# Nanobody mutations against a Seonamhaeicola gamma-glutamylcyclotransferase family protein

The target is a gamma-glutamylcyclotransferase family protein from Seonamhaeicola, possibly a single domain of it. Its site combines helical lysines and hydrophobic residues with a loop bearing neighboring opposite charges.

Target sequence: MNKQYYFVYGTLKKGYCNHKLLRDSKKIRDYITRPEYSMVNLQSFPGVVKNGNTAIHGEIYEVVDEMIEKSLDKLEGYYKPNNKENLFNKEYFDIEGEKVFIYILNTSKVAIEKYQIIPTGKW

Starting nanobody: QVQLVESGGGLVQSGDSLRLSCTASGRTDSIYLMGWYRQAPGKRRELVADITRSGNAYYADSVKGRFTISRDNTKDTVYLQMNSLKPEDTAVYYCNALDLLTVEEYWGKGTQVTVSS

Computed backbone of the complex, before any changes:
């Protein structure tokens, strides 16, 4: 089976409350994105949006279990591509030829202007 | 949908051993993580140990080397072997399970463990 890579920047990080979903998945490395995002403080968890100037600090995991991938989608409120009801959209960026998934906050679902920005890109 | 039943709690002396078990019933085929939390009087509930369906275990620092978690997937049962018990291990121990498909957690009603000096 092909491996799938996920960049996590919030409650799925090691030491955070939802990390247990990744217990059987291999941490590849800590990673800092290009400075093209913004991180929004949604109180209990962060959200990342595109088209900003912040580098996001997180962790990359190798996930081989399709059931774990489905549970990550469920946790993030991702139902299908281009669905306005998604809480987060599932997108990707490229690292050295490898596709790496990232959950991007759906600004059609969440009005972000009333939330504070986290300028450090660190949750 | 999922019910958790703990057993094996009781009163023991410092240095003794005790084994807790927890059996899941209901729709258990997607239960990924099973484990134990504990809550002492006046303290917040804390994770003690948990174990994935594949057998990958985690332990809190306070119990490493003394406690062992194991799981029998054919019986949907998780065990916590507690050795070298100390008075500070006194707490209500709660079984916890995480369903992978729904991302829902289930809790048992708890079992008292009391360690006297």
């Amino acid at each position: 089976m092909n491996k799938q890579y996920y960049f996590v920047y919030g409650t799925l990080k090691k030491g955070y409350c939802n990390h247990k979903l990744l217990r059987d998945s291999k941490k590849i490395r800590d990673y800092i994105t290009r400075p093209e995002y913004s991180m929004v403080n949604l109180q209990s968890f962060p959200g990342v949006v595109k088209n900003g100037n912040t580098a996001i600090h997180g962790e990359i995991y190798e996930v081989v279990d399709e059931m774990i991938e489905k549970s990550l989608d469920k946790l993030e409120g991702y139902y299908k591509p281009n669905n306005k009801e998604n809480l987060f959209n599932k997108e990707y960026f490229d690292i050295e030829g490898e596709k790496v998934f990232i959950y991007i906050l759906n600004t059609s679902k969440v009005a972000i202007e009333k939330y504070q920005i986290i300028p450090t890109g660190k949750w | 949908q999922v019910q958790l039943v703990e057993s094996g709690g009781g009163l023991v002396q410092s240095g003794d051993s005790l084994r807790l078990s927890c059996t899941a019933s209901g729709r258990t085929d997607s239960i990924y993580l099973m484990g134990w939390y504990r809550q002492a009087p006046g303290k917040r509930r804390e994770l003690v140990a948990d174990i994935t369906r594949s057998g990958n275990a985690y332990y809190a620092d306070s119990v490493k080397g003394r406690f062992t978690i194991s799981r029998d997937n054919t019986k949907d049962t998780v065990y916590l072997q507690m050795n070298s018990l100390k008075p500070e291990d006194t707490a209500v121990y709660y079984c916890n399970a995480l369903d992978l498909l729904t991302v829902e957690e289930y809790w048992g009603k708890g079992t008292q463990v009391t360690v006297s000096s």

Numbering is sequential along each chain, without an antibody scheme. The target site comprises Lys20, Leu21, Met67, Ile68, Ser71, Lys74 and Leu75 in helices, and Arg23 and Asp24 in the loop. Each trial mutates the baseline, the best binder so far. All structures and binding outcomes here are computed rather than measured.

## Trial 1: D50W + L101D

If D50W + L101D were made, binding would probably be severely compromised. Binder Asp50 gives up a salt bridge with target Arg23, and a charge replaces the leucine resting on target Met67. Either could matter, but the variant has no reliable pose to inspect.

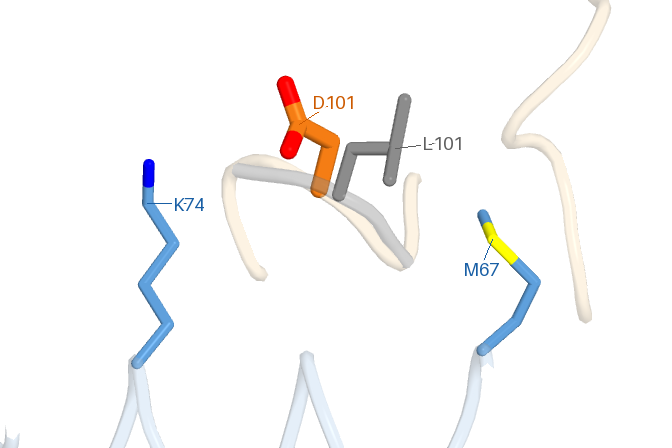
L101D near target Met67 and Lys74, with the old side chain gray, the new one orange and target residues blue. The close-ups each come from a single predicted structure, whose polar contacts are dashed; the text follows the consensus of the predictions, so the two can differ.

## Trial 2: Y32T + L33I

Computationally, Y32T + L33I binds comparably to the baseline and is not kept. Thr32 lacks the tyrosine's hydrogen bonds to target Asp24, while Ile33 still lies against target Lys20. New hydrogen bonds from binder Tyr37 and Asn96 to that lysine may compensate.

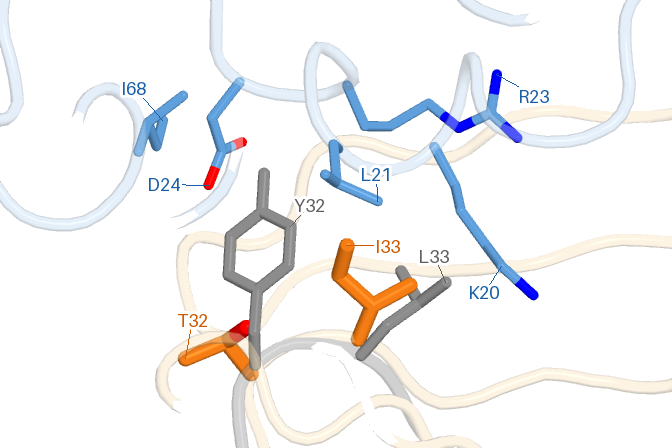
Y32T + L33I with target Lys20, Leu21, Arg23, Asp24 and Ile68.

## Trial 3: I31V + A57P

The I31V + A57P variant is predicted to bind better and becomes the baseline. Position 31 has no stable target contact before or after, and position 57 only grazes target Arg23. Proline might stiffen CDR2, but the contacts do not explain the gain.

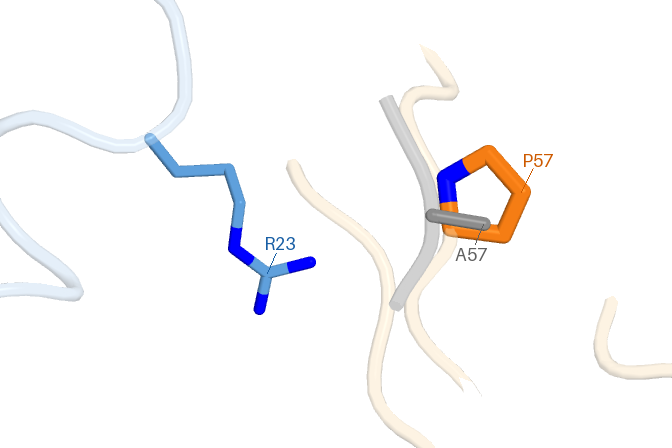
A57P beside target Arg23.

## Trial 4: T52N + L98V

With T52N + L98V, binding would probably suffer badly, and no dependable pose emerges. In the baseline, Thr52 sits against target Arg23 and Asp24, hydrogen-bonding to the latter, while Leu98 covers target Lys20 and Leu21. Asparagine may fit the loop poorly, or valine may be too short.

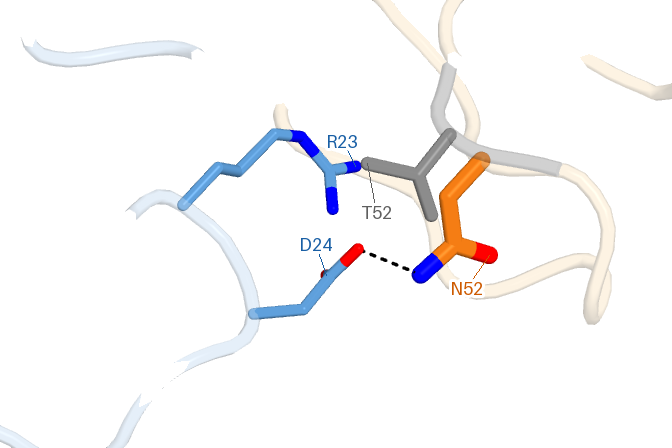
T52N with target Arg23 and Asp24.

## Trial 5: Y32W + V103A

In the calculations, Y32W + V103A binds far less well than the baseline and yields no trustworthy pose. Tryptophan lacks the hydroxyl that suits Tyr32 to hydrogen bonding with target Asp24. Alanine trims a valine nestled against target Ser71, Lys74 and Leu75, so both changes plausibly hurt.

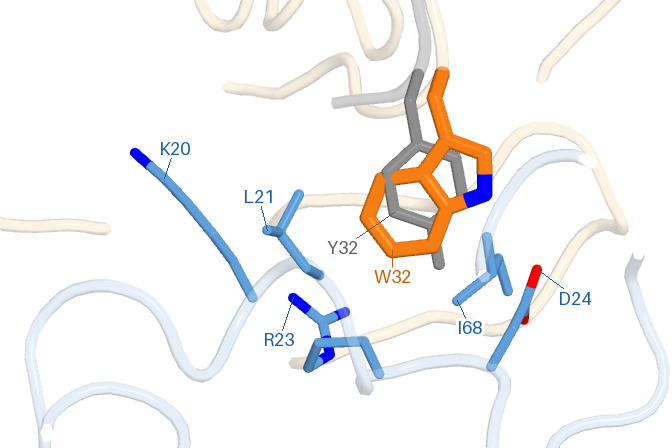
Y32W with target Lys20, Leu21, Arg23, Asp24 and Ile68.

## Trial 6: Y32L + Y58F

The Y32L + Y58F variant is expected to be much less able to bind. Leu32 only brushes the target where tyrosine hydrogen-bonded to Asp24 and packed against Ile68, and Phe58 loosens the contact with target Arg23. Binder Asn56 also loses its bond to Asp24, suggesting a broadly weakened hold on the loop.

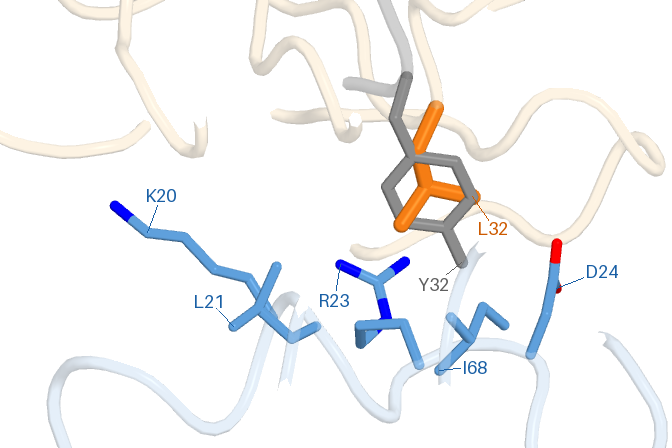
Y32L with target Lys20, Leu21, Arg23, Asp24 and Ile68.

## Trial 7: D29S + L101E

D29S + L101E would probably improve binding, and the pair enters the baseline. Position 29 stays clear of the target. Glu101 trades the leucine's packing on target Met67 for glancing contacts with Met67 and Lys74. An acid may suit the nearby lysine, but no salt bridge appears, so the cause is uncertain.

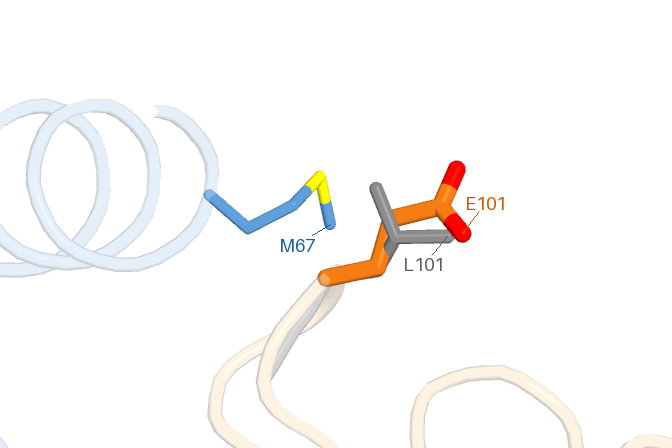
L101E beside target Met67.

## Trial 8: L33D + N56Y

By computation, L33D + N56Y falls far below the baseline, with no convincing pose. Leu33 had packed against target Lys20, and Asn56 had hydrogen-bonded to both Arg23 and Asp24 of the target. Aspartate offers little nonpolar surface, and a bulky tyrosine is unlikely to reproduce the amide's bonds.

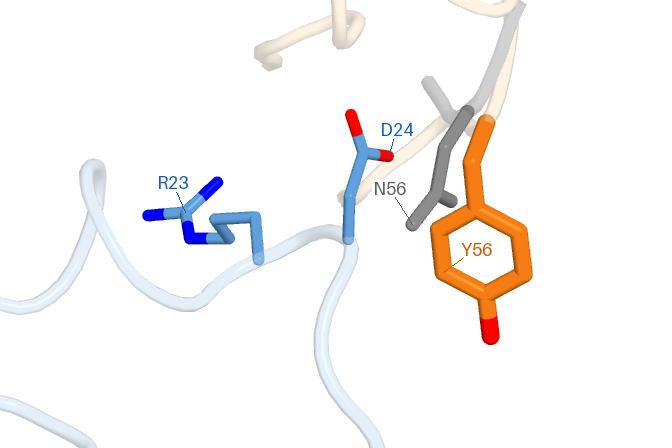
N56Y with target Arg23 and Asp24.

## Trial 9: T52D + T102E

The T52D + T102E variant is predicted to bind far more weakly. Asp52 gains a salt bridge with target Arg23 but sits close to the like charge of target Asp24, whose hydrogen bonds from binder positions 52, 54 and 56 disappear. Position 102 skims target Lys74 either way, so repulsion at the loop seems the likelier cause.

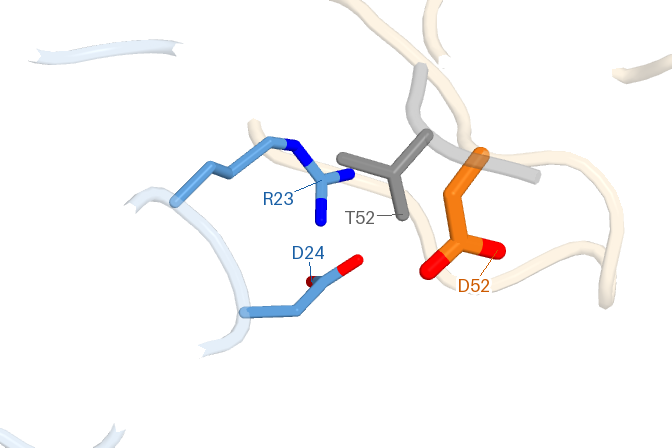
T52D with target Arg23 and Asp24.

## Trial 10: D50E + N56F

If D50E + N56F were introduced, binding would probably drop sharply; the pose cannot be placed reliably. Glutamate keeps the charge of Asp50 but may overreach its salt bridge with target Arg23. The phenylalanine ring cannot supply the hydrogen bonds that the Asn56 side chain offers the target loop.

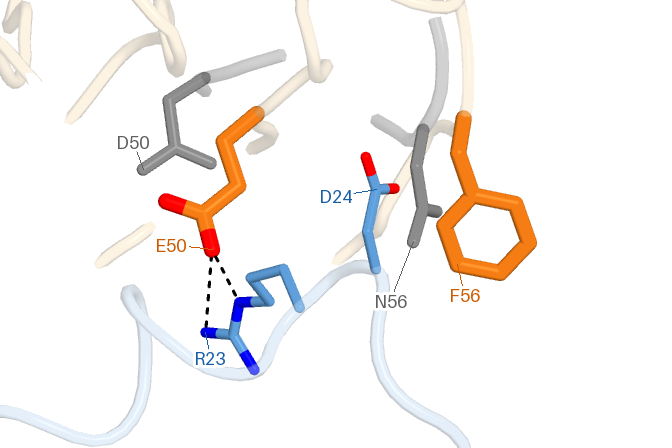
D50E + N56F with target Arg23 and Asp24.

## Trial 11: S54W + L98I

Computationally, S54W + L98I compares unfavorably with the baseline. Trp54 replaces the serine's hydrogen bond to target Asp24 with packing against Asp24 and Asp65, an acidic patch that may suit a large aromatic poorly. Ile98 retains the contact with target Lys20.

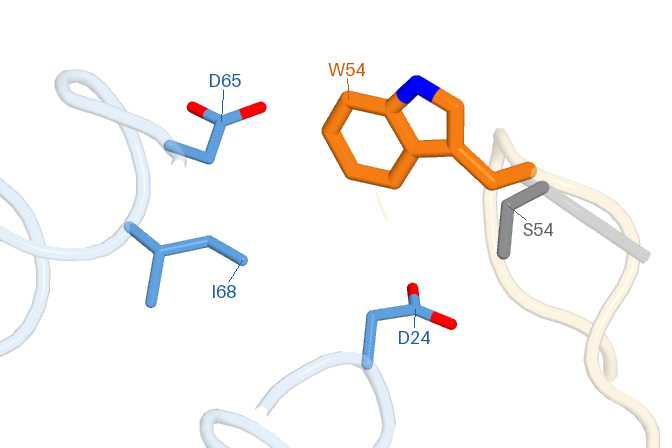
S54W with target Asp24, Asp65 and Ile68.

## Trial 12: S54K + Y58E

The S54K + Y58E variant is expected to bind better and takes over as the baseline. Where Tyr58 by now only grazes target Arg23, Glu58 packs against it and forms a salt bridge. Lys54 gives up the serine's hydrogen bond but lies against target Asp24, with a complementary charge. Either mutation may contribute.

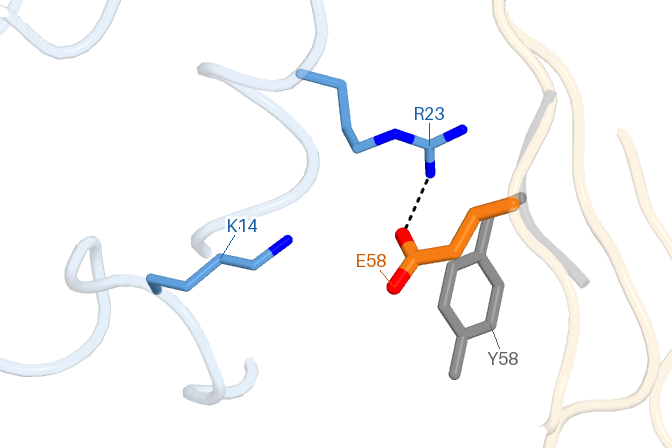
Y58E with target Lys14 and Arg23.

## Trial 13: L98V + E105Y

L98V + E105Y would probably weaken binding greatly. Val98 no longer holds a contact with target Lys20, and Tyr105 replaces the glutamate's salt bridge to that lysine with a light touch. Losing both nonpolar cover and a countercharge at one residue is a plausible explanation.

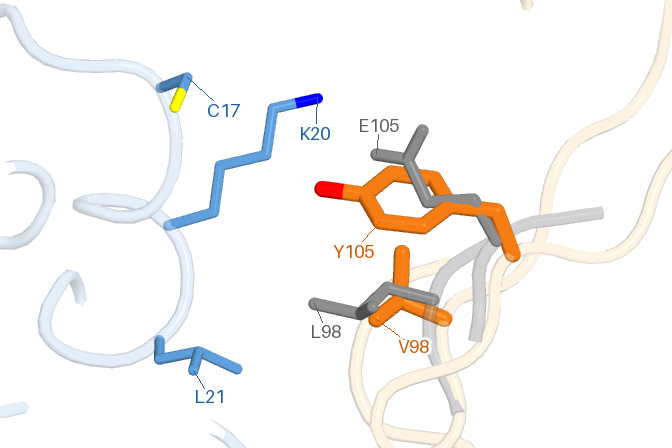
L98V + E105Y with target Cys17, Lys20 and Leu21.

## Trial 14: L33N + T52F

In the modelling, L33N + T52F binds far worse than the baseline and lacks a credible pose. A polar amide replaces the leucine lying on target Lys20. Phenylalanine removes the Thr52 hydroxyl that bonds to target Asp24 and may also crowd the loop.

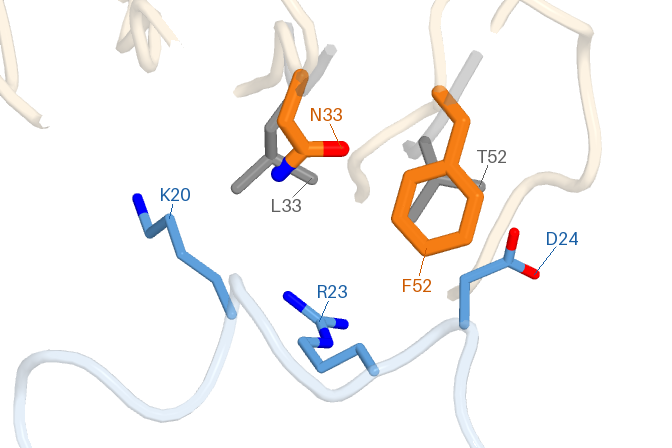
L33N + T52F with target Lys20, Arg23 and Asp24.

## Trial 15: P57V + L100S

The P57V + L100S variant is predicted to be less able to bind. Ser100 makes a backbone hydrogen bond to target Ser71 but forfeits the leucine's hydrophobic packing on target Met67 and Ile68, probably a poor exchange. Val57 remains peripheral, though binder Thr52 stops packing against target Arg23.

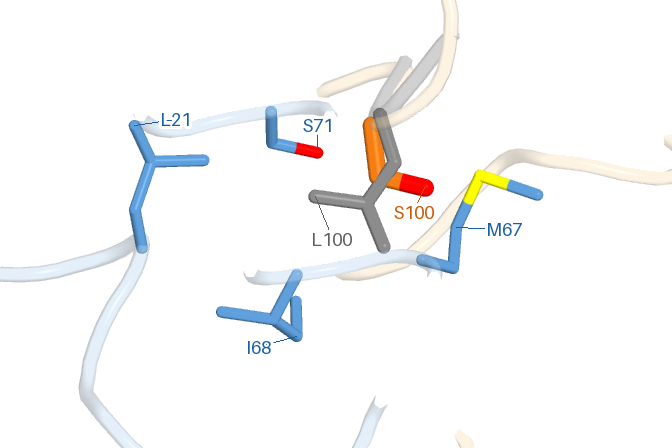
L100S with target Leu21, Met67, Ile68 and Ser71.

## Trial 16: T52I + E58S

With T52I + E58S, binding would probably be heavily compromised. Ile52 keeps the threonine's packing but loses its hydrogen bond to target Asp24, and Ser58 abandons the salt bridge with target Arg23. Binder Tyr32 also lets go of Asp24, so both loop charges appear less well satisfied.

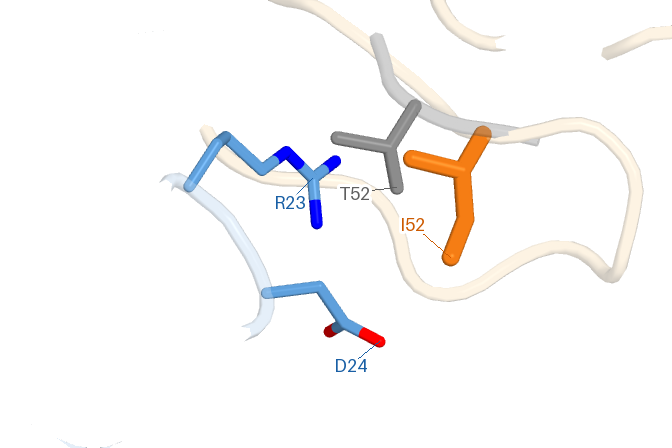
T52I with target Arg23 and Asp24.

## Trial 17: N56F + E105R

Computed binding for N56F + E105R is far poorer than the baseline's. Phe56 keeps a backbone bond to target Arg23 but merely packs against target Asp24, where asparagine hydrogen-bonded. Arg105 turns the salt bridge with target Lys20 into a likely repulsion.

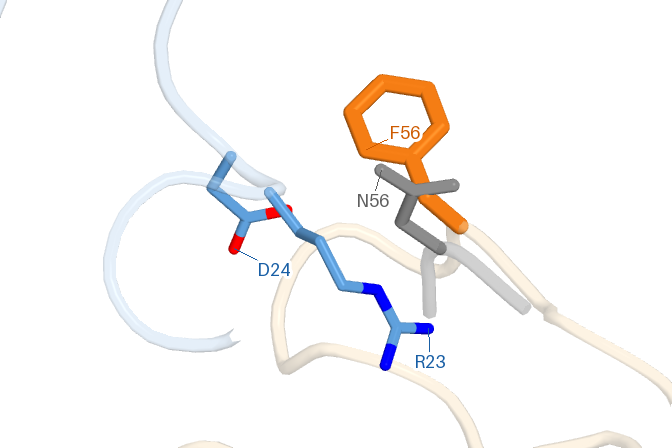
N56F with target Arg23 and Asp24.

## Trial 18: Y32K + P57E

The Y32K + P57E variant is expected to bind much less well. Despite its charge, Lys32 does not pair with target Asp24; it settles against target Met67, losing the tyrosine's hydrogen bonds. Glu57 stays at the edge of target Arg23, though removing proline could alter CDR2.

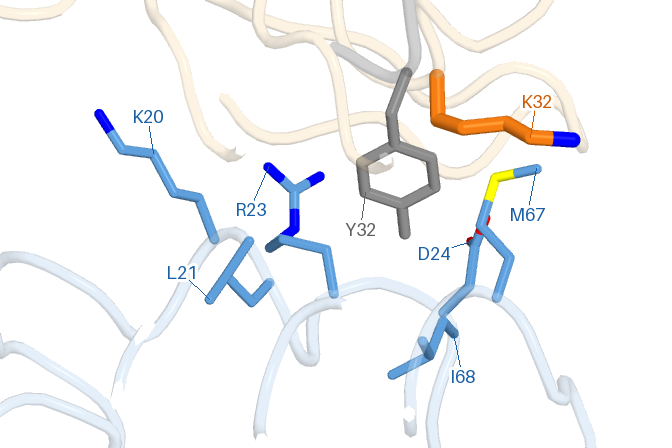
Y32K with target Lys20, Leu21, Arg23, Asp24, Met67 and Ile68.

## Trial 19: Y32Q + E105R

If Y32Q + E105R were made, binding would probably weaken. Gln32 preserves hydrogen bonding to the side chain of target Asp24 but loses the tyrosine's packing and its bond to the target backbone. Arg105 again puts positive charge beside target Lys20. The milder predicted loss than in trial 17 suggests that Y32Q is easier to accommodate than N56F.

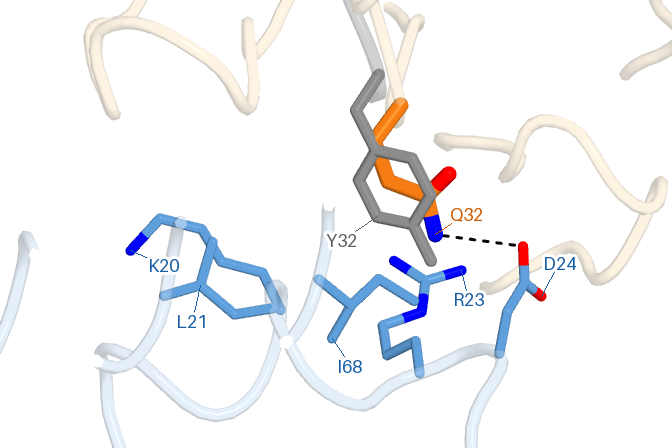
Y32Q with target Lys20, Leu21, Arg23, Asp24 and Ile68.

## What the target wants from a binder

The best design, from trial 12, carries D29S + I31V + S54K + A57P + Y58E + L101E. It has a confidently modelled interface and is predicted to bind far better than the starting nanobody.

Final nanobody: QVQLVESGGGLVQSGDSLRLSCTASGRTSSVYLMGWYRQAPGKRRELVADITRKGNPEYADSVKGRFTISRDNTKDTVYLQMNSLKPEDTAVYYCNALDLETVEEYWGKGTQVTVSS

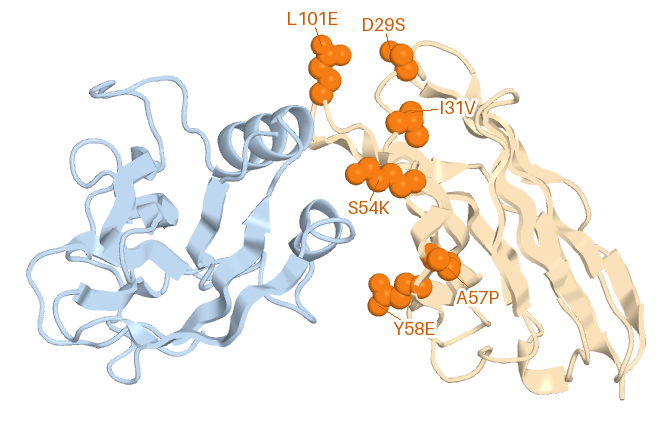
The final complex, with the target pale blue, the binder pale orange and side chains that differ from the start as orange spheres.

Since mutations came in pairs, individual preferences are inferences. At the target loop, the predictions favor acids at binder positions 50 and 58 for Arg23, and compact, neutral hydrogen-bonding side chains, Thr52 and Asn56, for Asp24, with Lys54 alongside. Tyrosine suits binder position 32 by combining hydrogen bonds with packing, although threonine holds level when paired with Ile33.

At target Lys20, the predictions favor nonpolar cover from binder Leu33 and Leu98, with Glu105 as the countercharge. Binder Leu100 supplies hydrophobic packing for target Met67 and Ile68, and Val103 does so for target Leu21, Ser71 and Lys74.

The predictions argue against replacing binder Thr52, especially with an acid beside target Asp24, and against aromatics at 54 or 56, polar residues at 33, shorter side chains at 98, 100 or 103, and a positive charge at 105.